# A Nanobody Against a Bacterial UspA Domain-Containing Protein

Target sequence: MALSKILVAYDGSQAGASALDLAADIAGTNPNVKVDVVNVVAIPMLTDEQLISFASVLELMERDAKELLGKAVDHLDEIGLENEVETFMLNGTDPAIEISKLADQDSYDMVVIGSRGLGGIKGYLGSVGHKLLSICSKPVLVAK

Starting nanobody sequence: EVQLVESGGGLVQAGGSLRLSCVASGIDLSEIMVAWYRQPPGNERDWVATIYKDSGFQADSVKGRFTVSRDNAKNTLYLQMNSLEPEDTATYYCWDIDDDIWGQGTLVTVSS

Co-folded model of the target and the binder:
């Protein structure tokens, strides 16, 4: 199986940073492997009226996500990755679904995730990771 | 196991105040997005307030009366409810948005 594209789900956590490192290691010396990074802004299920009230929170979250993706690219540069990198900011009510859809639609060979998000229990796979393992048609690697 | 336990509900007269608590176990509230929702009798759940990082955001219907806050040392989310009205009568829930985990709820009844 020849690798061409790896998708990393990055949330700014330490486990997420390990996912960036793992993806860069997998790309190795092959400069033709694209290493892309996605962040999904999780939106609660809201009525249309409630979404209007939530708009200022969403704008803050989207701004933070853009900054976070910039930091992910900086991290990859610092560890010496010269491969092509593209970033994606998505939003949705279910991050695992959004990540899986992107991986399928853009024909990624694998998805790399951290074992847990920002608040997750050490040693536990977070809810996004659990769901990705269940629904994603692509190989899923969990960085620790 | 991740659990959220709400408390502080009860019967209060209109104009009164209550402070609700949501104590988390198995997860660090300082590292997740957490919200208060309420379900009035016979109605669907409505968003009340969200805390994101160090900032609280409230629905327009409760802005100026309710304040969301978090005590990281106690791993507890709070909802301070002032100037309560009968329309605030509901079961109040805290929700871990990132993990899609709800507490059991605490009933608030506001009598006129």

The site centred on a largely hydrophobic helical stretch of the target, from Gln50 to Asp64, and the loop preceding it. Nanobody Met33, Trp47 and Thr50 gathered around target Phe54, while nanobody Phe57 rested against target Val57 and Leu60. At one end, Tyr52 and Lys53 of CDR2 paired with target Asp64. At the other, Trp95 and Ile97 of CDR3 met target Pro44, and framework Tyr37 hydrogen-bonded to the backbone of target Met45.

Residues are numbered sequentially along each chain, not by an antibody scheme. All structures and outcomes here were computed, not measured.

## Variant 1

Glu31 to Arg, Phe57 to Asp and Asp98 to Thr were together predicted to be beneficial, and the variant became the current lead. Asp57 exchanged the ring's hydrophobic contacts for a hydrogen bond to target Ser56. Arg31 settled against target Leu118, which glutamate had only grazed, while Thr98 stayed peripheral. The nanobody also shifted, losing the bond from its Tyr37, so no single mutation could be credited.

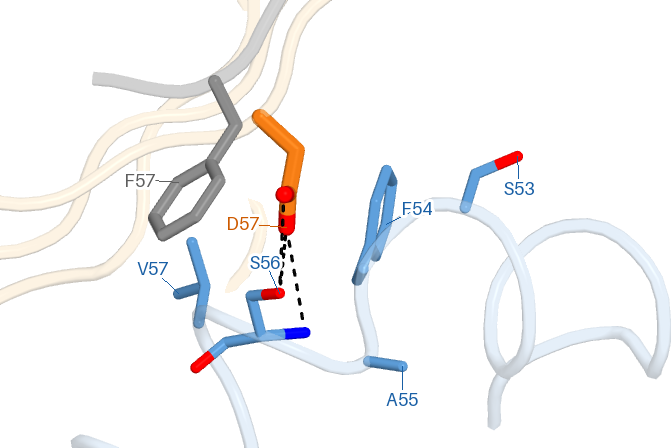
Phe57 (gray, old binder overlaid on the new pose) to Asp (orange), beside target Ser53 through Val57 (blue). Throughout, dashed lines are the polar contacts of just the one model drawn; a bond that most other predictions lack is treated as absent in the text.

## Variant 2

With Met33 to Ala and Gln58 to Tyr, the modelled interaction got stronger, and both mutations were carried forward. Methionine had reached target Phe54, Val57, Leu58 and Met61, whereas alanine touched only Met61. Tyr58 merely brushed target Ser53. As the pose shifted, framework Tyr37 regained its bond, Asp46 bonded to target Gln50, and Trp47 met target Leu46. The smaller side chain at 33 may have let the framework seat better, although it was not tested alone.

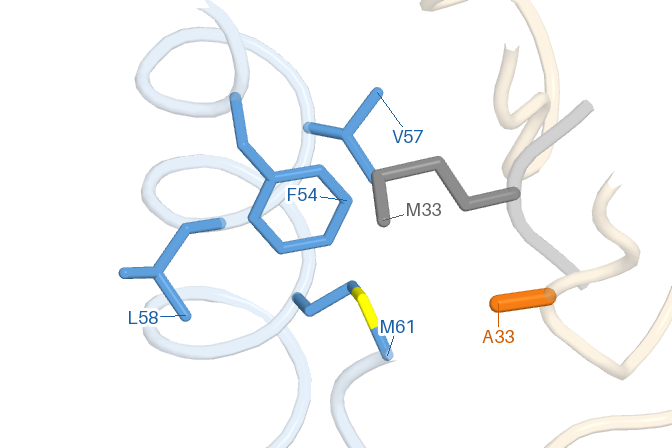
Met33 to Ala, with target Phe54, Val57, Leu58 and Met61.

## Variant 3

Gly26 to Arg, Tyr52 to Trp and Ile97 to Asp were predicted to be strongly deleterious, and no reliable binding mode emerged. In the current lead, Tyr52 lay against target Leu60 and Met61 and hydrogen-bonded to Asp64, while Ile97 covered target Ala42, Ile43 and Pro44. A bulkier ring lacking the hydroxyl, or a carboxylate on that nonpolar patch, could each have been responsible.

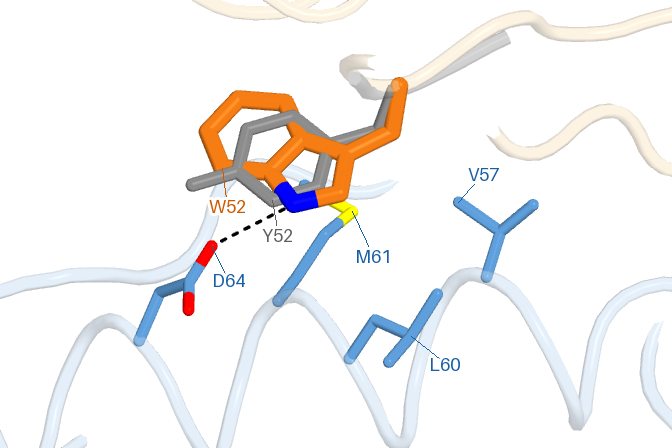
Tyr52 to Trp, with target Val57, Leu60, Met61 and Asp64.

## Variant 4

After Gly26 to Lys and Asp57 to Tyr, predicted affinity was much lower. In the current lead, Asp57 hydrogen-bonded to the backbone of target Ala55, Ser56 and Val57, and to the Ser56 side chain. A compact carboxylate can accept several such bonds at once, but tyrosine kept only packing against Val57. Framework Asp46 and Asp60 also lost their bonds to target Gln50 and Ser53. Since Lys26 made no lasting contact, position 57 was the likelier cause.

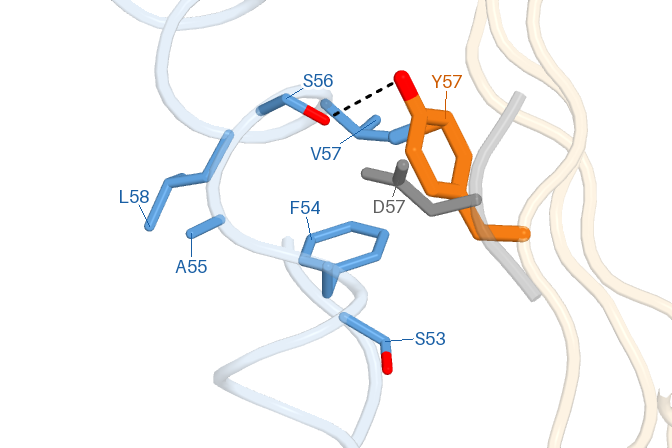
Asp57 to Tyr, beside target Ser53 through Leu58.

## Variant 5

The combination of Gly26 to Met, Tyr52 to Phe and Ile97 to Arg was inferior by the score. Phe52 preserved the ring's packing but lost the hydrogen bond to target Asp64. Arg97 retained isoleucine's contacts and added a bond to the backbone of target Thr93, while Met26 remained marginal. The missing hydroxyl, or a charge beside nonpolar residues, may have outweighed the gains.

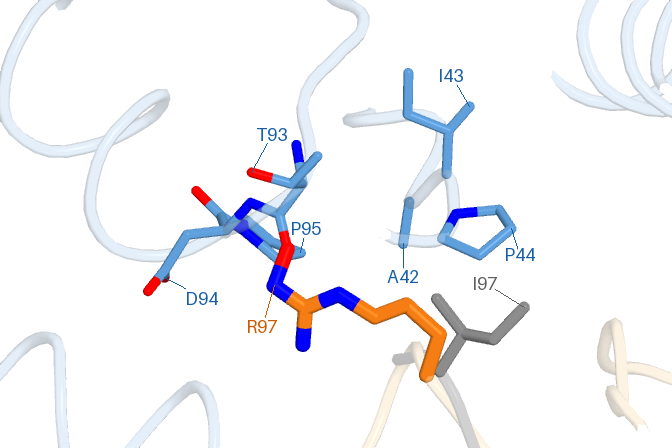
Ile97 to Arg, with target Ala42 through Pro44 and Thr93 through Pro95.

## Variant 6

Asp57 to Met with Asp99 to Glu was predicted to destabilize the complex greatly. Met57 touched target Ser53 and Val57 but made none of aspartate's hydrogen bonds, and those from framework Asp46 and Asp60 disappeared again. Glu99 traded a salt bridge with target Arg116 for extra bonds to Ser127. Hydrophobic contact at 57 appeared to be a poor substitute for the polar network.

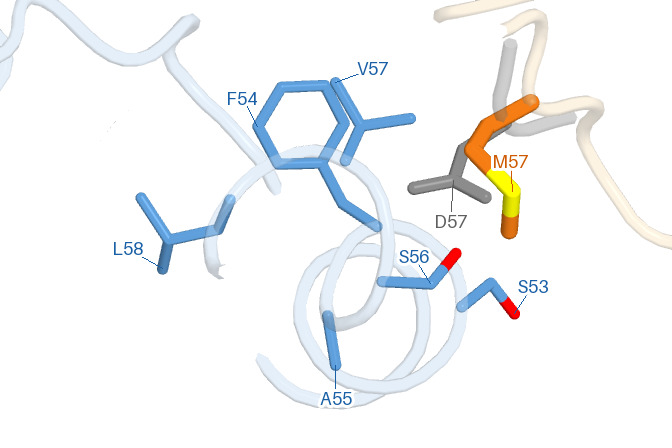
Asp57 to Met, beside target Ser53 through Leu58.

## Variant 7

Ile27 to Ser, Tyr52 to Arg and Thr98 to Arg made the modelled interaction far weaker. The nanobody could not be placed with confidence, leaving only the old contacts as evidence. Ile27 and Thr98 had been at the fringe, which suggested that removing the aromatic ring from target Leu60 and Met61 mattered more, despite the acidic Asp64 nearby.

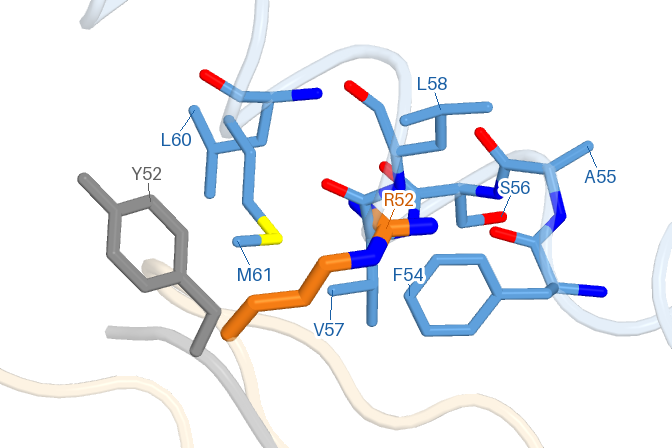
Tyr52 to Arg, overlaid on the earlier design's pose, with target residues including Val57, Leu60 and Met61.

## Variant 8

Predicted affinity fell sharply with Ile27 to Tyr, Tyr52 to His and Ile101 to Leu, and the pose was again uncertain. Of the replaced residues, only Tyr52 had engaged the target substantially. The smaller, more polar histidine may have been unable both to cover target Leu60 and Met61 and to reach Asp64.

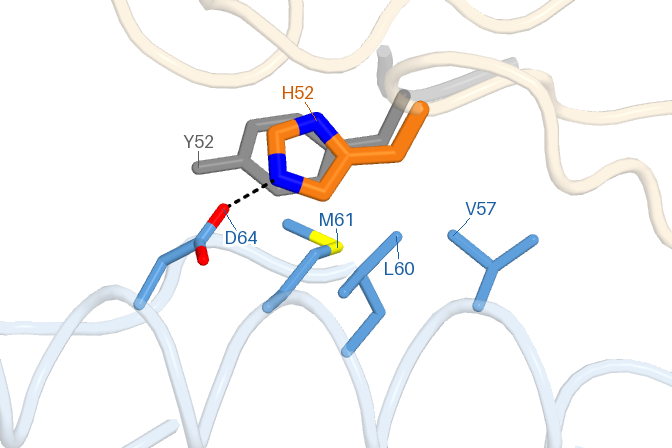
Tyr52 to His, with target Val57, Leu60, Met61 and Asp64.

## Variant 9

Ile32 to Asn, Ile97 to Val and Asp99 to Asn gave a variant far inferior by the score. Neither asparagine held the target, so the links from position 99 to target Arg116 and Ser127 vanished. In a shifted pose, Val97 lay against target Pro44 and Phe54, and framework Tyr37 and Asp46 lost their hydrogen bonds. Removing the charge at 99 was a plausible cause, though not an isolated one.

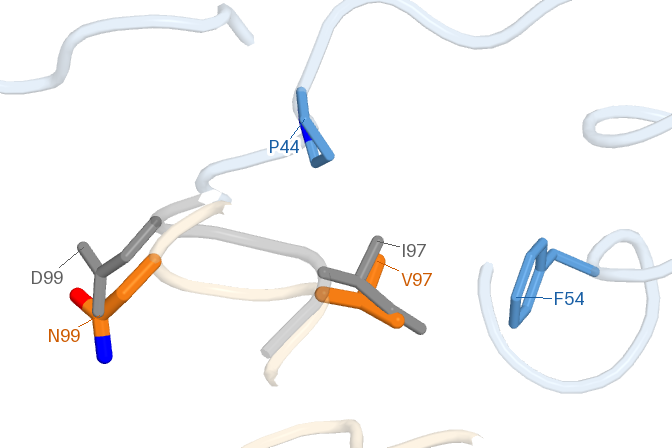
Ile97 to Val and Asp99 to Asn, with the old binder overlaid on the new pose and target Pro44 and Phe54 shown.

## Variant 10

Ile27 to His, Thr50 to Trp and Lys53 to Tyr were predicted to be highly deleterious. Trp50 reached target Val57 as well as Phe54, but the nanobody moved and its Asp57 lost packing against target Ser53 and Phe54. Tyr53 could not replace lysine's salt bridge with target Asp64, and His27 found no steady partner. Crowding at the centre and the lost charge pair probably both contributed.

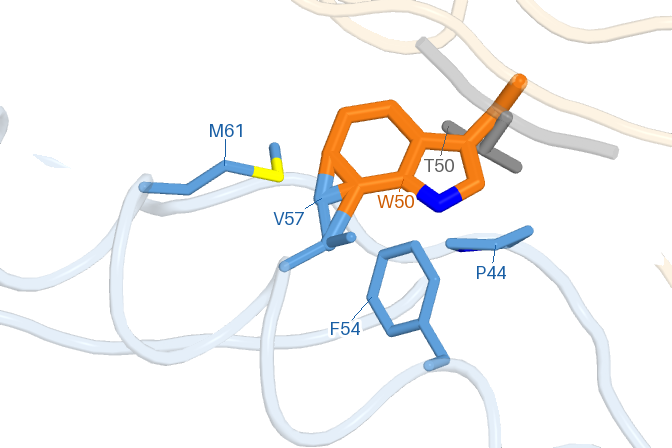
Thr50 to Trp, with target Pro44, Phe54, Val57 and Met61.

## Variant 11

With Ile27 to Met, Asp57 to Arg and Trp95 to Val, the modelled interaction got much weaker. Arg57 still bonded to target Ser56 but lost the backbone bonds, as might be expected when a donor replaces an acceptor. Val95 gave up tryptophan's contacts with target Pro44 and Met45. The closer fit of Met27 against target Gly119 evidently did not compensate.

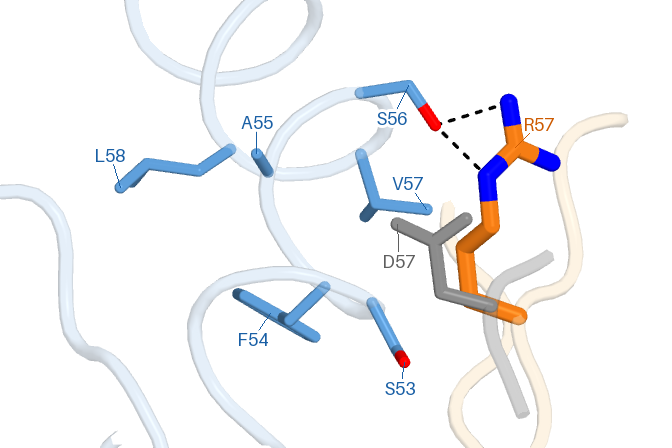
Asp57 to Arg, beside target Ser53 through Leu58.

## Variant 12

Ala33 to Leu and Asp99 to Glu were predicted to destabilize the complex severely. Leu33 added contact with target Val57, but the pose shifted and the framework contacts gained in variant 2 were lost. Glu99 parted from target Arg116 and only skimmed Ser127. The reversal was consistent with a need for little bulk at 33, although glutamate could have shared the blame.

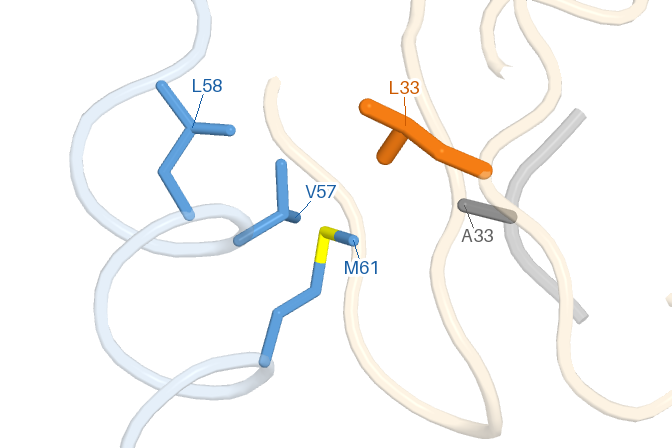
Ala33 to Leu, with target Val57, Leu58 and Met61.

## Variant 13

Ser55 to Val and Ile97 to Val gave higher predicted affinity, and this variant replaced variant 2 as the current lead. Serine had touched only target Val57, whereas Val55 also reached Ser56 and Leu60. Val97 kept isoleucine's contacts with target Ala42, Ile43 and Pro44. Added nonpolar coverage of the helix was the more visible explanation, but the two mutations were not separated.

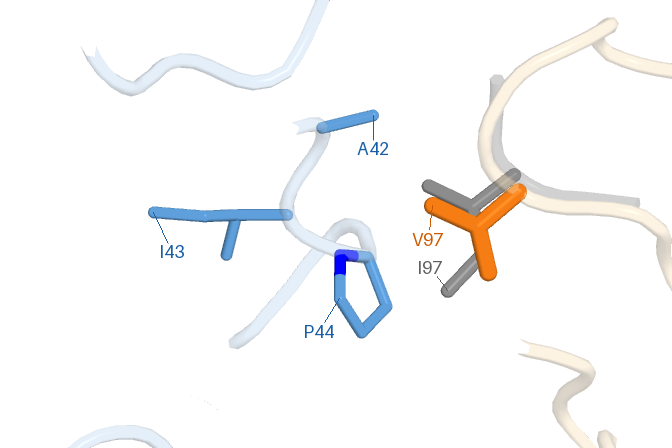
Ile97 to Val, with target Ala42, Ile43 and Pro44.

## Variant 14

Val55 to Leu, Val97 to Ile and Asp99 to Leu proved far inferior by the score. The nanobody slid, taking Leu55 toward target Arg63 and Asp64, and Ile97 from the Pro44 patch to target Val57. Leu99 lost the backbone hydrogen bond to target Ser127. Because earlier leads had accommodated Ile97, the two leucines were the more probable causes.

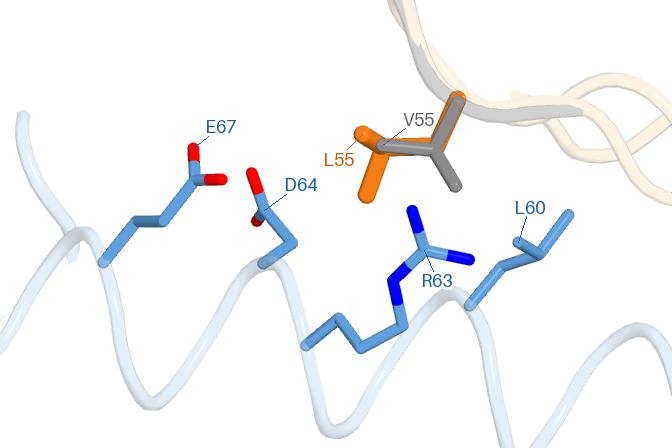
Val55 to Leu, with the old binder overlaid on the new pose, near target Leu60, Arg63, Asp64 and Glu67.

## Variant 15

Arg31 to Ser, Asp57 to Phe and Asp100 to Tyr left predicted affinity much lower. Phe57, the starting residue, leaned on target Ser56 and Val57 without hydrogen bonds, and nanobody Val55 lost its hold on the helix. Positions 31 and 100 were peripheral before and after, which again pointed to the loss of the carboxylate at 57.

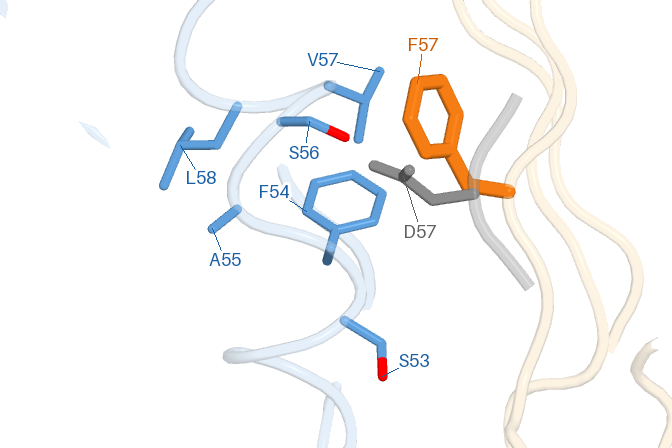
Asp57 to Phe, beside target Ser53 through Leu58.

## The final design

Variant 13 was the best overall, with a confidently modelled interface and predicted binding far stronger than at the start. It carried Glu31 to Arg, Met33 to Ala, Ser55 to Val, Phe57 to Asp, Gln58 to Tyr, Ile97 to Val and Asp98 to Thr.

Final sequence: EVQLVESGGGLVQAGGSLRLSCVASGIDLSRIAVAWYRQPPGNERDWVATIYKDVGDYADSVKGRFTVSRDNAKNTLYLQMNSLEPEDTATYYCWDVTDDIWGQGTLVTVSS

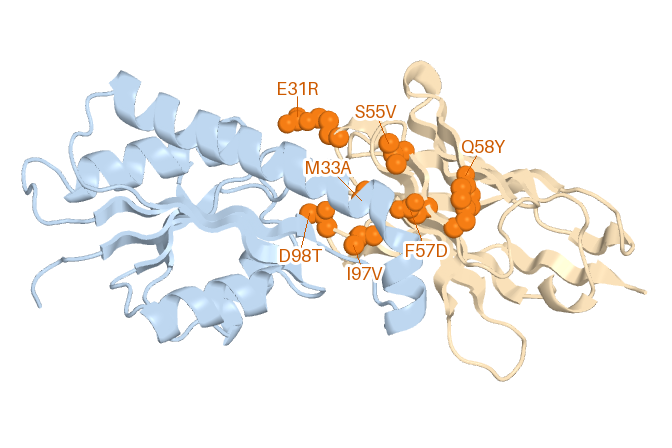
The final complex, with the target pale blue, the nanobody pale orange and side chains that differ from the start as orange spheres.

## What the target wants from a binder

Because mutations came in groups, preferences at single positions remained inferences. Most consistently, the predictions favored aspartate at nanobody position 57, bonded to the backbone of target Ala55 through Val57. Further along the helix, they favored nanobody Tyr52 and Lys53 facing target Asp64, and compact residues against the hydrophobic surface: alanine at 33, threonine at 50 and valine at 55.

Around target Pro44, they favored nanobody Trp95 and a branched aliphatic residue at 97, with Asp99 reaching target Ser127. Framework Tyr37, Asp46, Trp47 and Asp60 completed the interface.

The changes to avoid were aromatic, hydrophobic or basic residues at 57, replacement of Tyr52 or Asp99, and extra bulk at 33, 50 or 55. Larger side chains often gained a local contact while the modelled complex lost hydrogen bonds elsewhere.